Nanobody variants against a Bacteroidota acylphosphatase

The starting design is a 118-residue nanobody that sits against an acylphosphatase from Bacteroidota using all three CDR loops and part of its framework. All structures and binding changes here come from a computer model's assessment of each interface, not from measurement.

Target sequence: MKHLNIIITGKVQGVGFRETTKIIANQMMVTGFVRNEKDGSVYIEAEGENVFLEEFVNWCHEGPDRSRVENVAVSDGEVKNYRNFEILRK

Starting nanobody: EVQLVESGGRLVRTGGSLRLSCAASGSISSLAAEGWFRQAPGKEREVVALINISNGRTWHADFVKGRFTISRDNAKNTVYLQMNSLKPEDTAVYYCAATDGVNSKLYWGQGTQVTVSS

Predicted structure:
């Protein structure tokens, strides 16, 4: 079990990124959340098995069809034991 | 709510075989994935195998490749773990897990004990 903080930049808001992220997370038993940030980025916290988190990050570099991902910044964090994967709206 | 019930764990000799079963019930129409995890005493729980429910794609941990196989009977809503060539190192409580594809909740069974003797 690991925890990743992920910042995705590019044309990544308004393109179905958050909704597709939840589908992918459920398929890989990844918990956490995804939200849009005011600066135009997408922020994700993801918890799961390391091998599935690697596949999840690989997907983040691709994004959904309408997106253009320019950068994916990943850092480790403390496990918070999220119980599901949520789309957070602010 | 989703309920997962494991069965089939028992004592076997080194080199033996077992098949574990996990029956899912309740609000199961939206499950996205199911898997097997294990936890030996004093160790962290680790993933053994995963199956994607919609397309049947499987994944197996390297430490069980060639020995364990995950499969699913969709009509019975039951996932299996066929365990061959068992070693004492495979001794653990084995847990079934499932993720709901709508609410994203991760569900766990109560576990079934597998003990592999010399």

Numbering is sequential along each chain and follows no antibody scheme. In CDR1, A32 and A33 rest on target N26 and Q27. Framework F37 and V47 join L50 and W59 of CDR2 in covering a largely hydrophobic target patch of M29, E49, V51 and F52. CDR3 meets target K22, N26 and the stretch from R83 to F85. Each variant is made from the best design so far, called the baseline, and compared with it.

1. What does L50M do in CDR2, where leucine lies against target M29 and F52? Prediction: The mutation is expected to enhance affinity, and it enters the baseline. Methionine keeps both contacts and reaches target M28, while binder A33 gains a contact with M29. Its longer, more flexible chain probably follows the hydrophobic surface more closely.

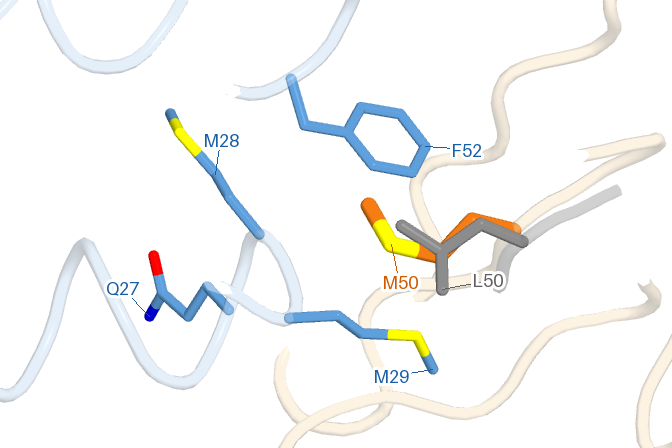
L50M beside target Q27, M28, M29 and F52, with the old side chain in gray, the new one in orange and target residues in blue. Throughout, dashed lines are the polar contacts of just the one model drawn; the discussion ignores those that don't recur across predictions.

2. S104 in CDR3 hydrogen-bonds to target N26 and the F85 backbone, and touches N84 and F85. How does S104D fare? Prediction: A large predicted loss leaves the baseline unchanged. The model finds no reliable placement for this variant. Aspartate adds a charge and cannot donate a hydrogen bond as the serine hydroxyl does, which may unsettle this polar site.

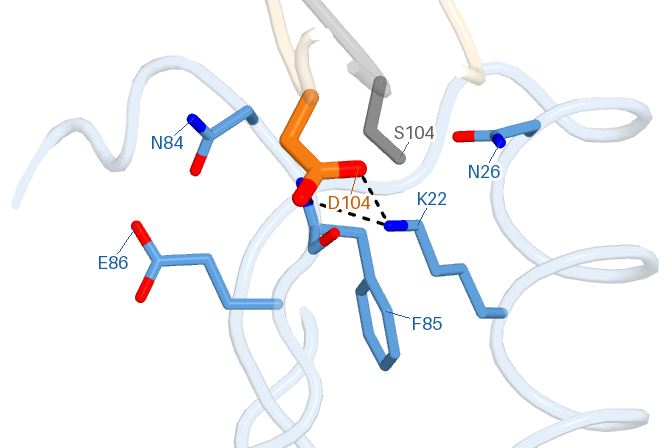
S104D among target K22, N26, N84, F85 and E86.

3. What follows from T99I, at a CDR3 threonine that rests on target N26? Prediction: Predicted affinity falls sharply, so T99 stays. The modelled complex is too uncertain to assign contacts. Isoleucine branches like threonine but is larger and has no hydroxyl, suggesting that size, polarity or both matter here.

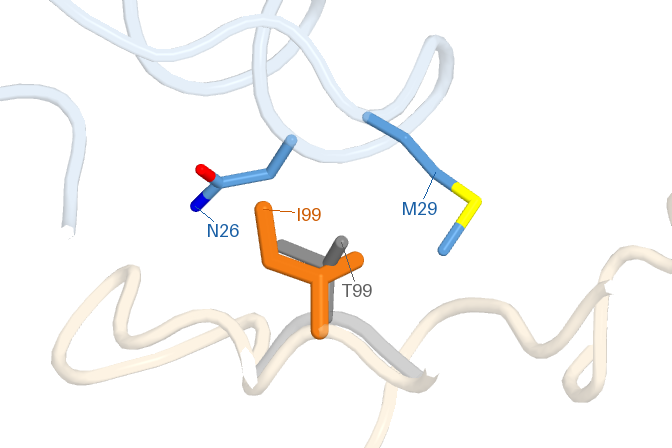
T99I next to target N26 and M29.

4. L106 in CDR3 shares a backbone-to-backbone hydrogen bond with target R83. What is the effect of L106K? Prediction: Predicted affinity is about the same, and the baseline keeps leucine. Lysine gives up the R83 bond, forms one to the backbone of target M29, and lies against M29 and T31. The two sets of contacts may be of similar value.

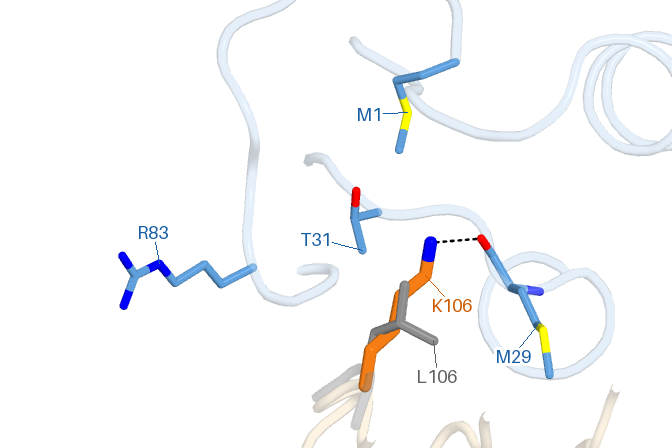
L106K with target M29, T31 and R83.

5. G101 in CDR3 hydrogen-bonds through its backbone to target N26. How does G101L compare? Prediction: The variant is predicted to bind more weakly and is set aside. Leucine only grazes target K22 and N26, and the glycine's bond is gone. Binder T99 and D100 gain hydrogen bonds to N26, and T99 reaches M29, but these apparently do not compensate. The loop may prefer a shape that glycine adopts more easily.

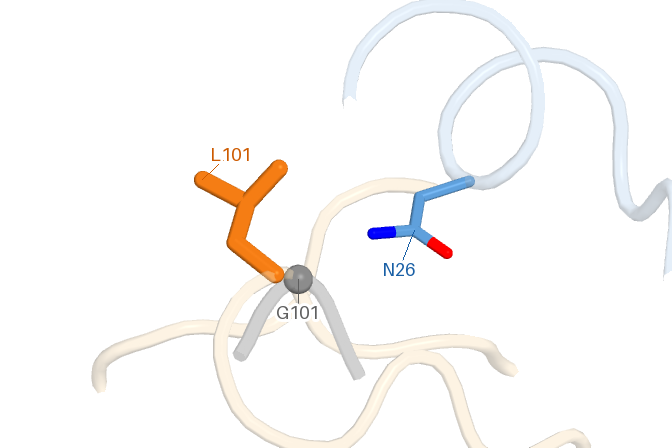
G101L near target N26.

6. What happens with E34V, at a CDR1 glutamate in only marginal contact with target M29? Prediction: This is a large predicted gain, and V34 is carried forward. Valine also just brushes M29, so direct contact does not explain the result. In CDR3, T99 gains a hydrogen bond to the target N26 backbone and a contact with M29, and S104 pairs its backbone with that of target F85. Binder G101 and V102 lose their hydrogen bonds, and S104 leaves target N84. Removing a charge beside the hydrophobic patch plausibly lets the nanobody settle better.

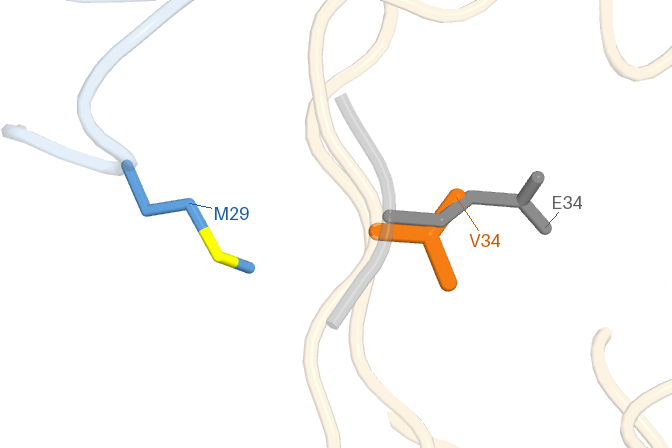
E34V alongside target M29.

7. Binder T99 now touches target N26 and M29 and hydrogen-bonds to the N26 backbone. Where does T99Y rank? Prediction: It ranks far worse, and the baseline stands. No dependable binding arrangement emerges. The aromatic ring probably needs too much room, and it would hold its hydroxyl far from where threonine's sits.

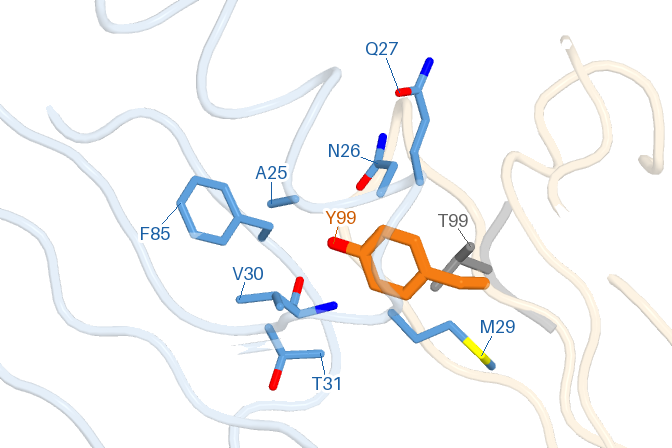
T99Y overlaid on the baseline's pose, with target residues including N26, Q27, M29 and F85.

8. D100 in CDR3 makes only glancing contact with target N26. What does D100Y bring? Prediction: It is expected to reduce affinity greatly and is not kept. The model cannot place the nanobody with confidence, and the aspartate's sparse contacts offer no explanation. D100 may help shape the loop that presents T99 and S104.

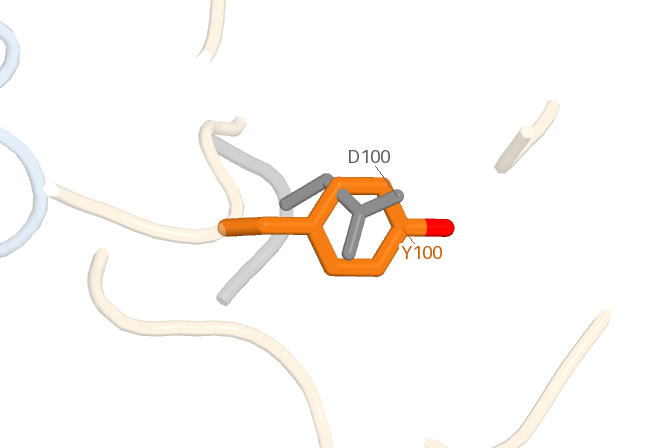
D100Y overlaid on the baseline's pose, with no target residue close enough to draw.

9. How does the design respond to G35F, at a CDR1 glycine that skims target M29? Prediction: Predicted affinity falls steeply, so glycine remains. The variant's position on the target is unresolved. A phenyl ring where there was no side chain could crowd either the target or the neighboring binder residues that cover M29.

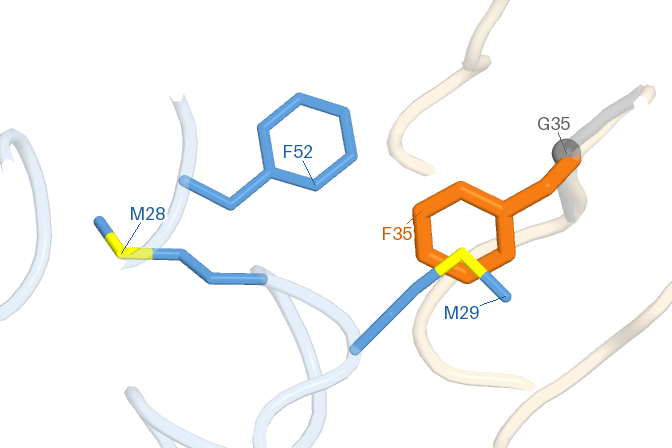
G35F superimposed on the baseline's pose beside target M28, M29 and F52.

10. T99R replaces the binder threonine that contacts target N26 and M29 and bonds to the N26 backbone. What results? Prediction: The variant is predicted to bind much more weakly and is dropped. It yields no trustworthy complex. Arginine can donate hydrogen bonds, but its length and charge seem ill suited to a close approach beside methionine.

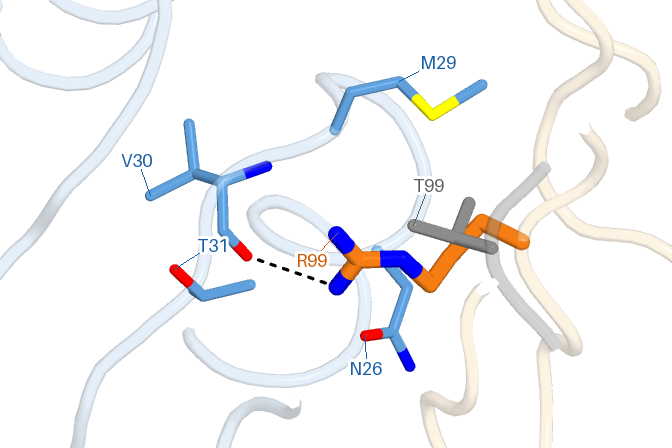
T99R with target N26, M29, V30 and T31.

11. W59 in CDR2 lies across target V51 and F52. What does W59L change? Prediction: The predicted loss is large, and tryptophan is retained. Leucine reaches F52 but not V51, and binder T99 loses its packing against target N26. Hydrophobic character alone appears insufficient, as the broad indole ring spans two target side chains where leucine covers one.

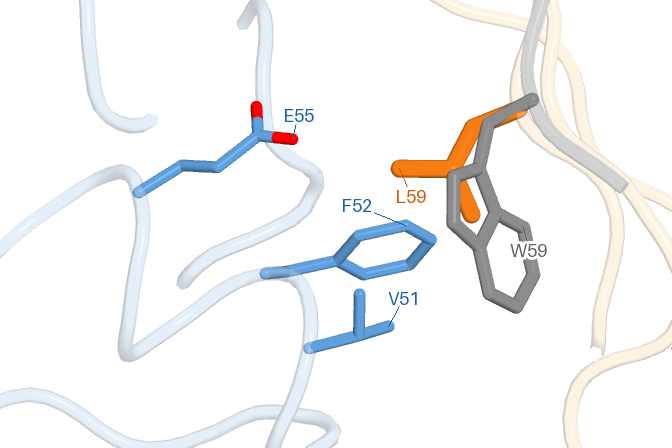
W59L facing target V51, F52 and E55.

12. Binder S104 hydrogen-bonds to target N26 and rests on F85, pairing with its backbone. How does S104Y perform? Prediction: It ranks far worse, so serine stays. Tyrosine keeps the backbone pairing and leans on target K22 and N26, but its hydrogen bond to N26 is absent. Binder D100 gains a backbone bond to N26, yet a small, well-placed hydroxyl seems more valuable than these additions.

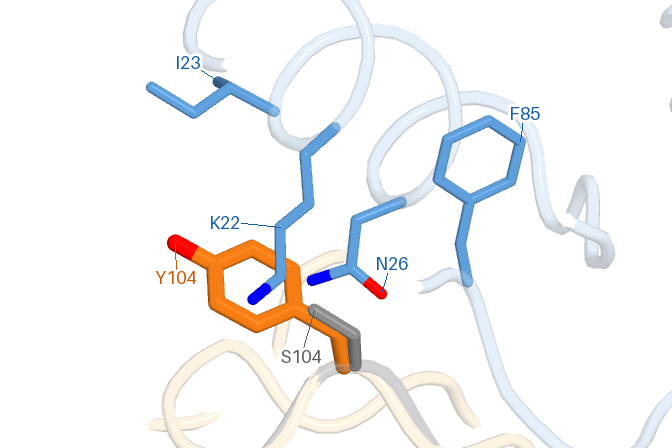
S104Y amid target K22, I23, N26 and F85.

13. S54 in CDR2 scarcely reaches target Q27. What comes of S54Y? Prediction: Predicted affinity rises, and Y54 joins M50 and V34 in the baseline. Tyrosine lies against Q27, which also gains a contact with binder A32 and a hydrogen bond from binder N52. S104 now bonds to the target F85 backbone through its side chain instead of its own backbone. The ring likely helps enclose Q27 and hold it near these partners.

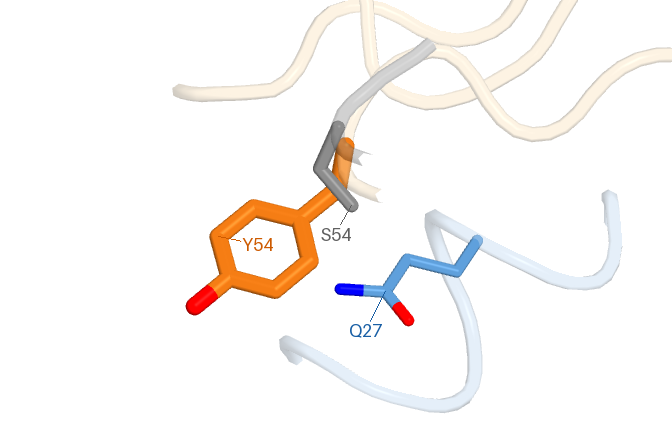
S54Y beside target Q27.

14. Binder T99 still bonds to the backbone of target N26 and touches N26 and M29. What does T99Y do with Y54 present? Prediction: It is again expected to reduce affinity severely, and the baseline holds. Once more, no convincing complex forms in the model. The added contacts around target Q27 apparently do nothing to make room for a ring here.

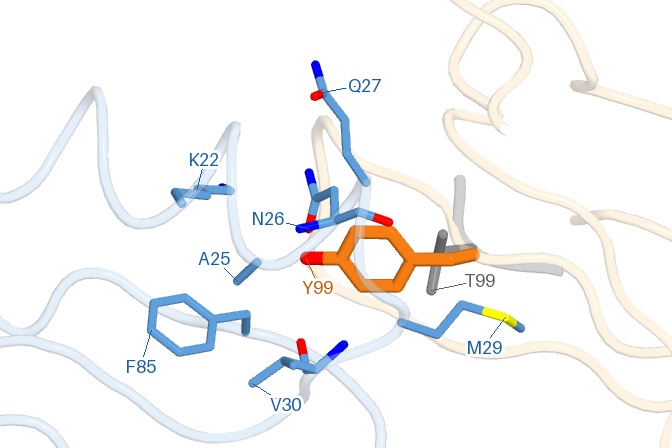
T99Y laid onto the baseline's pose, with target residues including K22, N26, M29 and F85.

15. A32 in CDR1 nestles against target N26 and Q27. What is the outcome of A32L? Prediction: The variant is predicted to bind far more weakly, and alanine is kept. Its placement is too doubtful to show new contacts. Leucine may be too bulky for a spot where the loop runs close to the target helix.

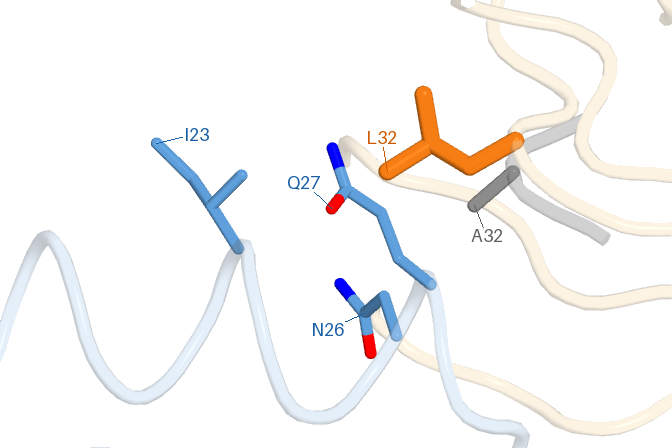
A32L near target I23, N26 and Q27.

16. How does A32P fare at the same binder alanine, which touches target N26 and Q27? Prediction: A large predicted loss leaves the baseline as it is. Proline keeps both contacts, while target M29 loses binder A33 and gains L106, and S104 regains backbone pairing with target F85. These shifts do not readily explain so large a loss. Proline's constrained backbone and missing amide hydrogen may distort CDR1.

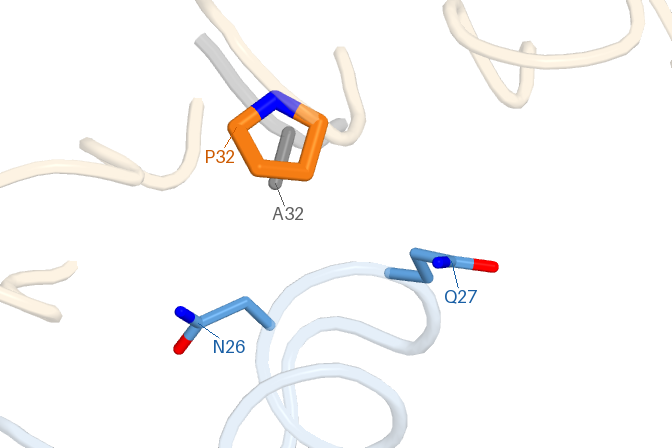
A32P against target N26 and Q27.

The best design overall is E34V+L50M+S54Y, from variant 13. It is predicted to bind much more tightly than the start, and its interface is modelled with confidence.

Final nanobody: EVQLVESGGRLVRTGGSLRLSCAASGSISSLAAVGWFRQAPGKEREVVAMINIYNGRTWHADFVKGRFTISRDNAKNTVYLQMNSLKPEDTAVYYCAATDGVNSKLYWGQGTQVTVSS

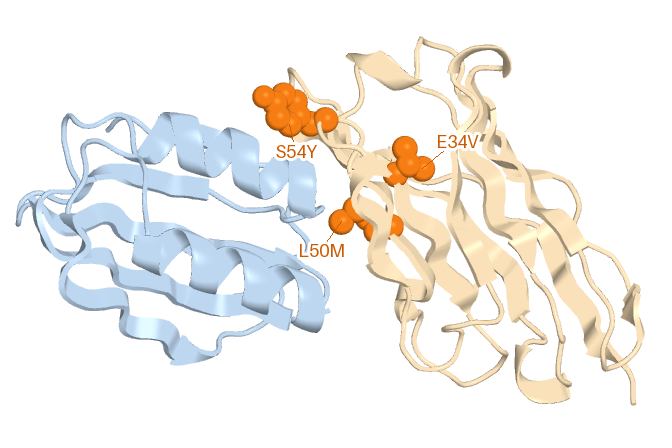
The whole final complex, with the target in pale blue, the binder in pale orange and the side chains changed by E34V+L50M+S54Y as orange spheres.

What does this target want from a binder? The predictions favor broad hydrophobic cover over target M29, V51 and F52, supplied by binder F37, V47, a flexible M50 and the large ring of W59. Beside that patch, they strongly prefer valine to glutamate at binder position 34. Around target N26 and Q27, they favor close fit and well-placed hydrogen bonds: small A32 and A33 against the helix, N52 and an aromatic Y54 at Q27, and the short hydroxyl side chains of T99 and S104 at N26. Binder S104 and L106 also tie CDR3 to the target backbone at F85 and R83, although position 106 tolerates lysine.

In the binder, the predictions argue against larger side chains at 32, 35, 99 and 101, proline at 32, aspartate or tyrosine at 104, and shrinking W59 to leucine. Light contact is no sign that a position is free to change, since tyrosine brings a predicted gain at 54 but a large predicted loss at 100.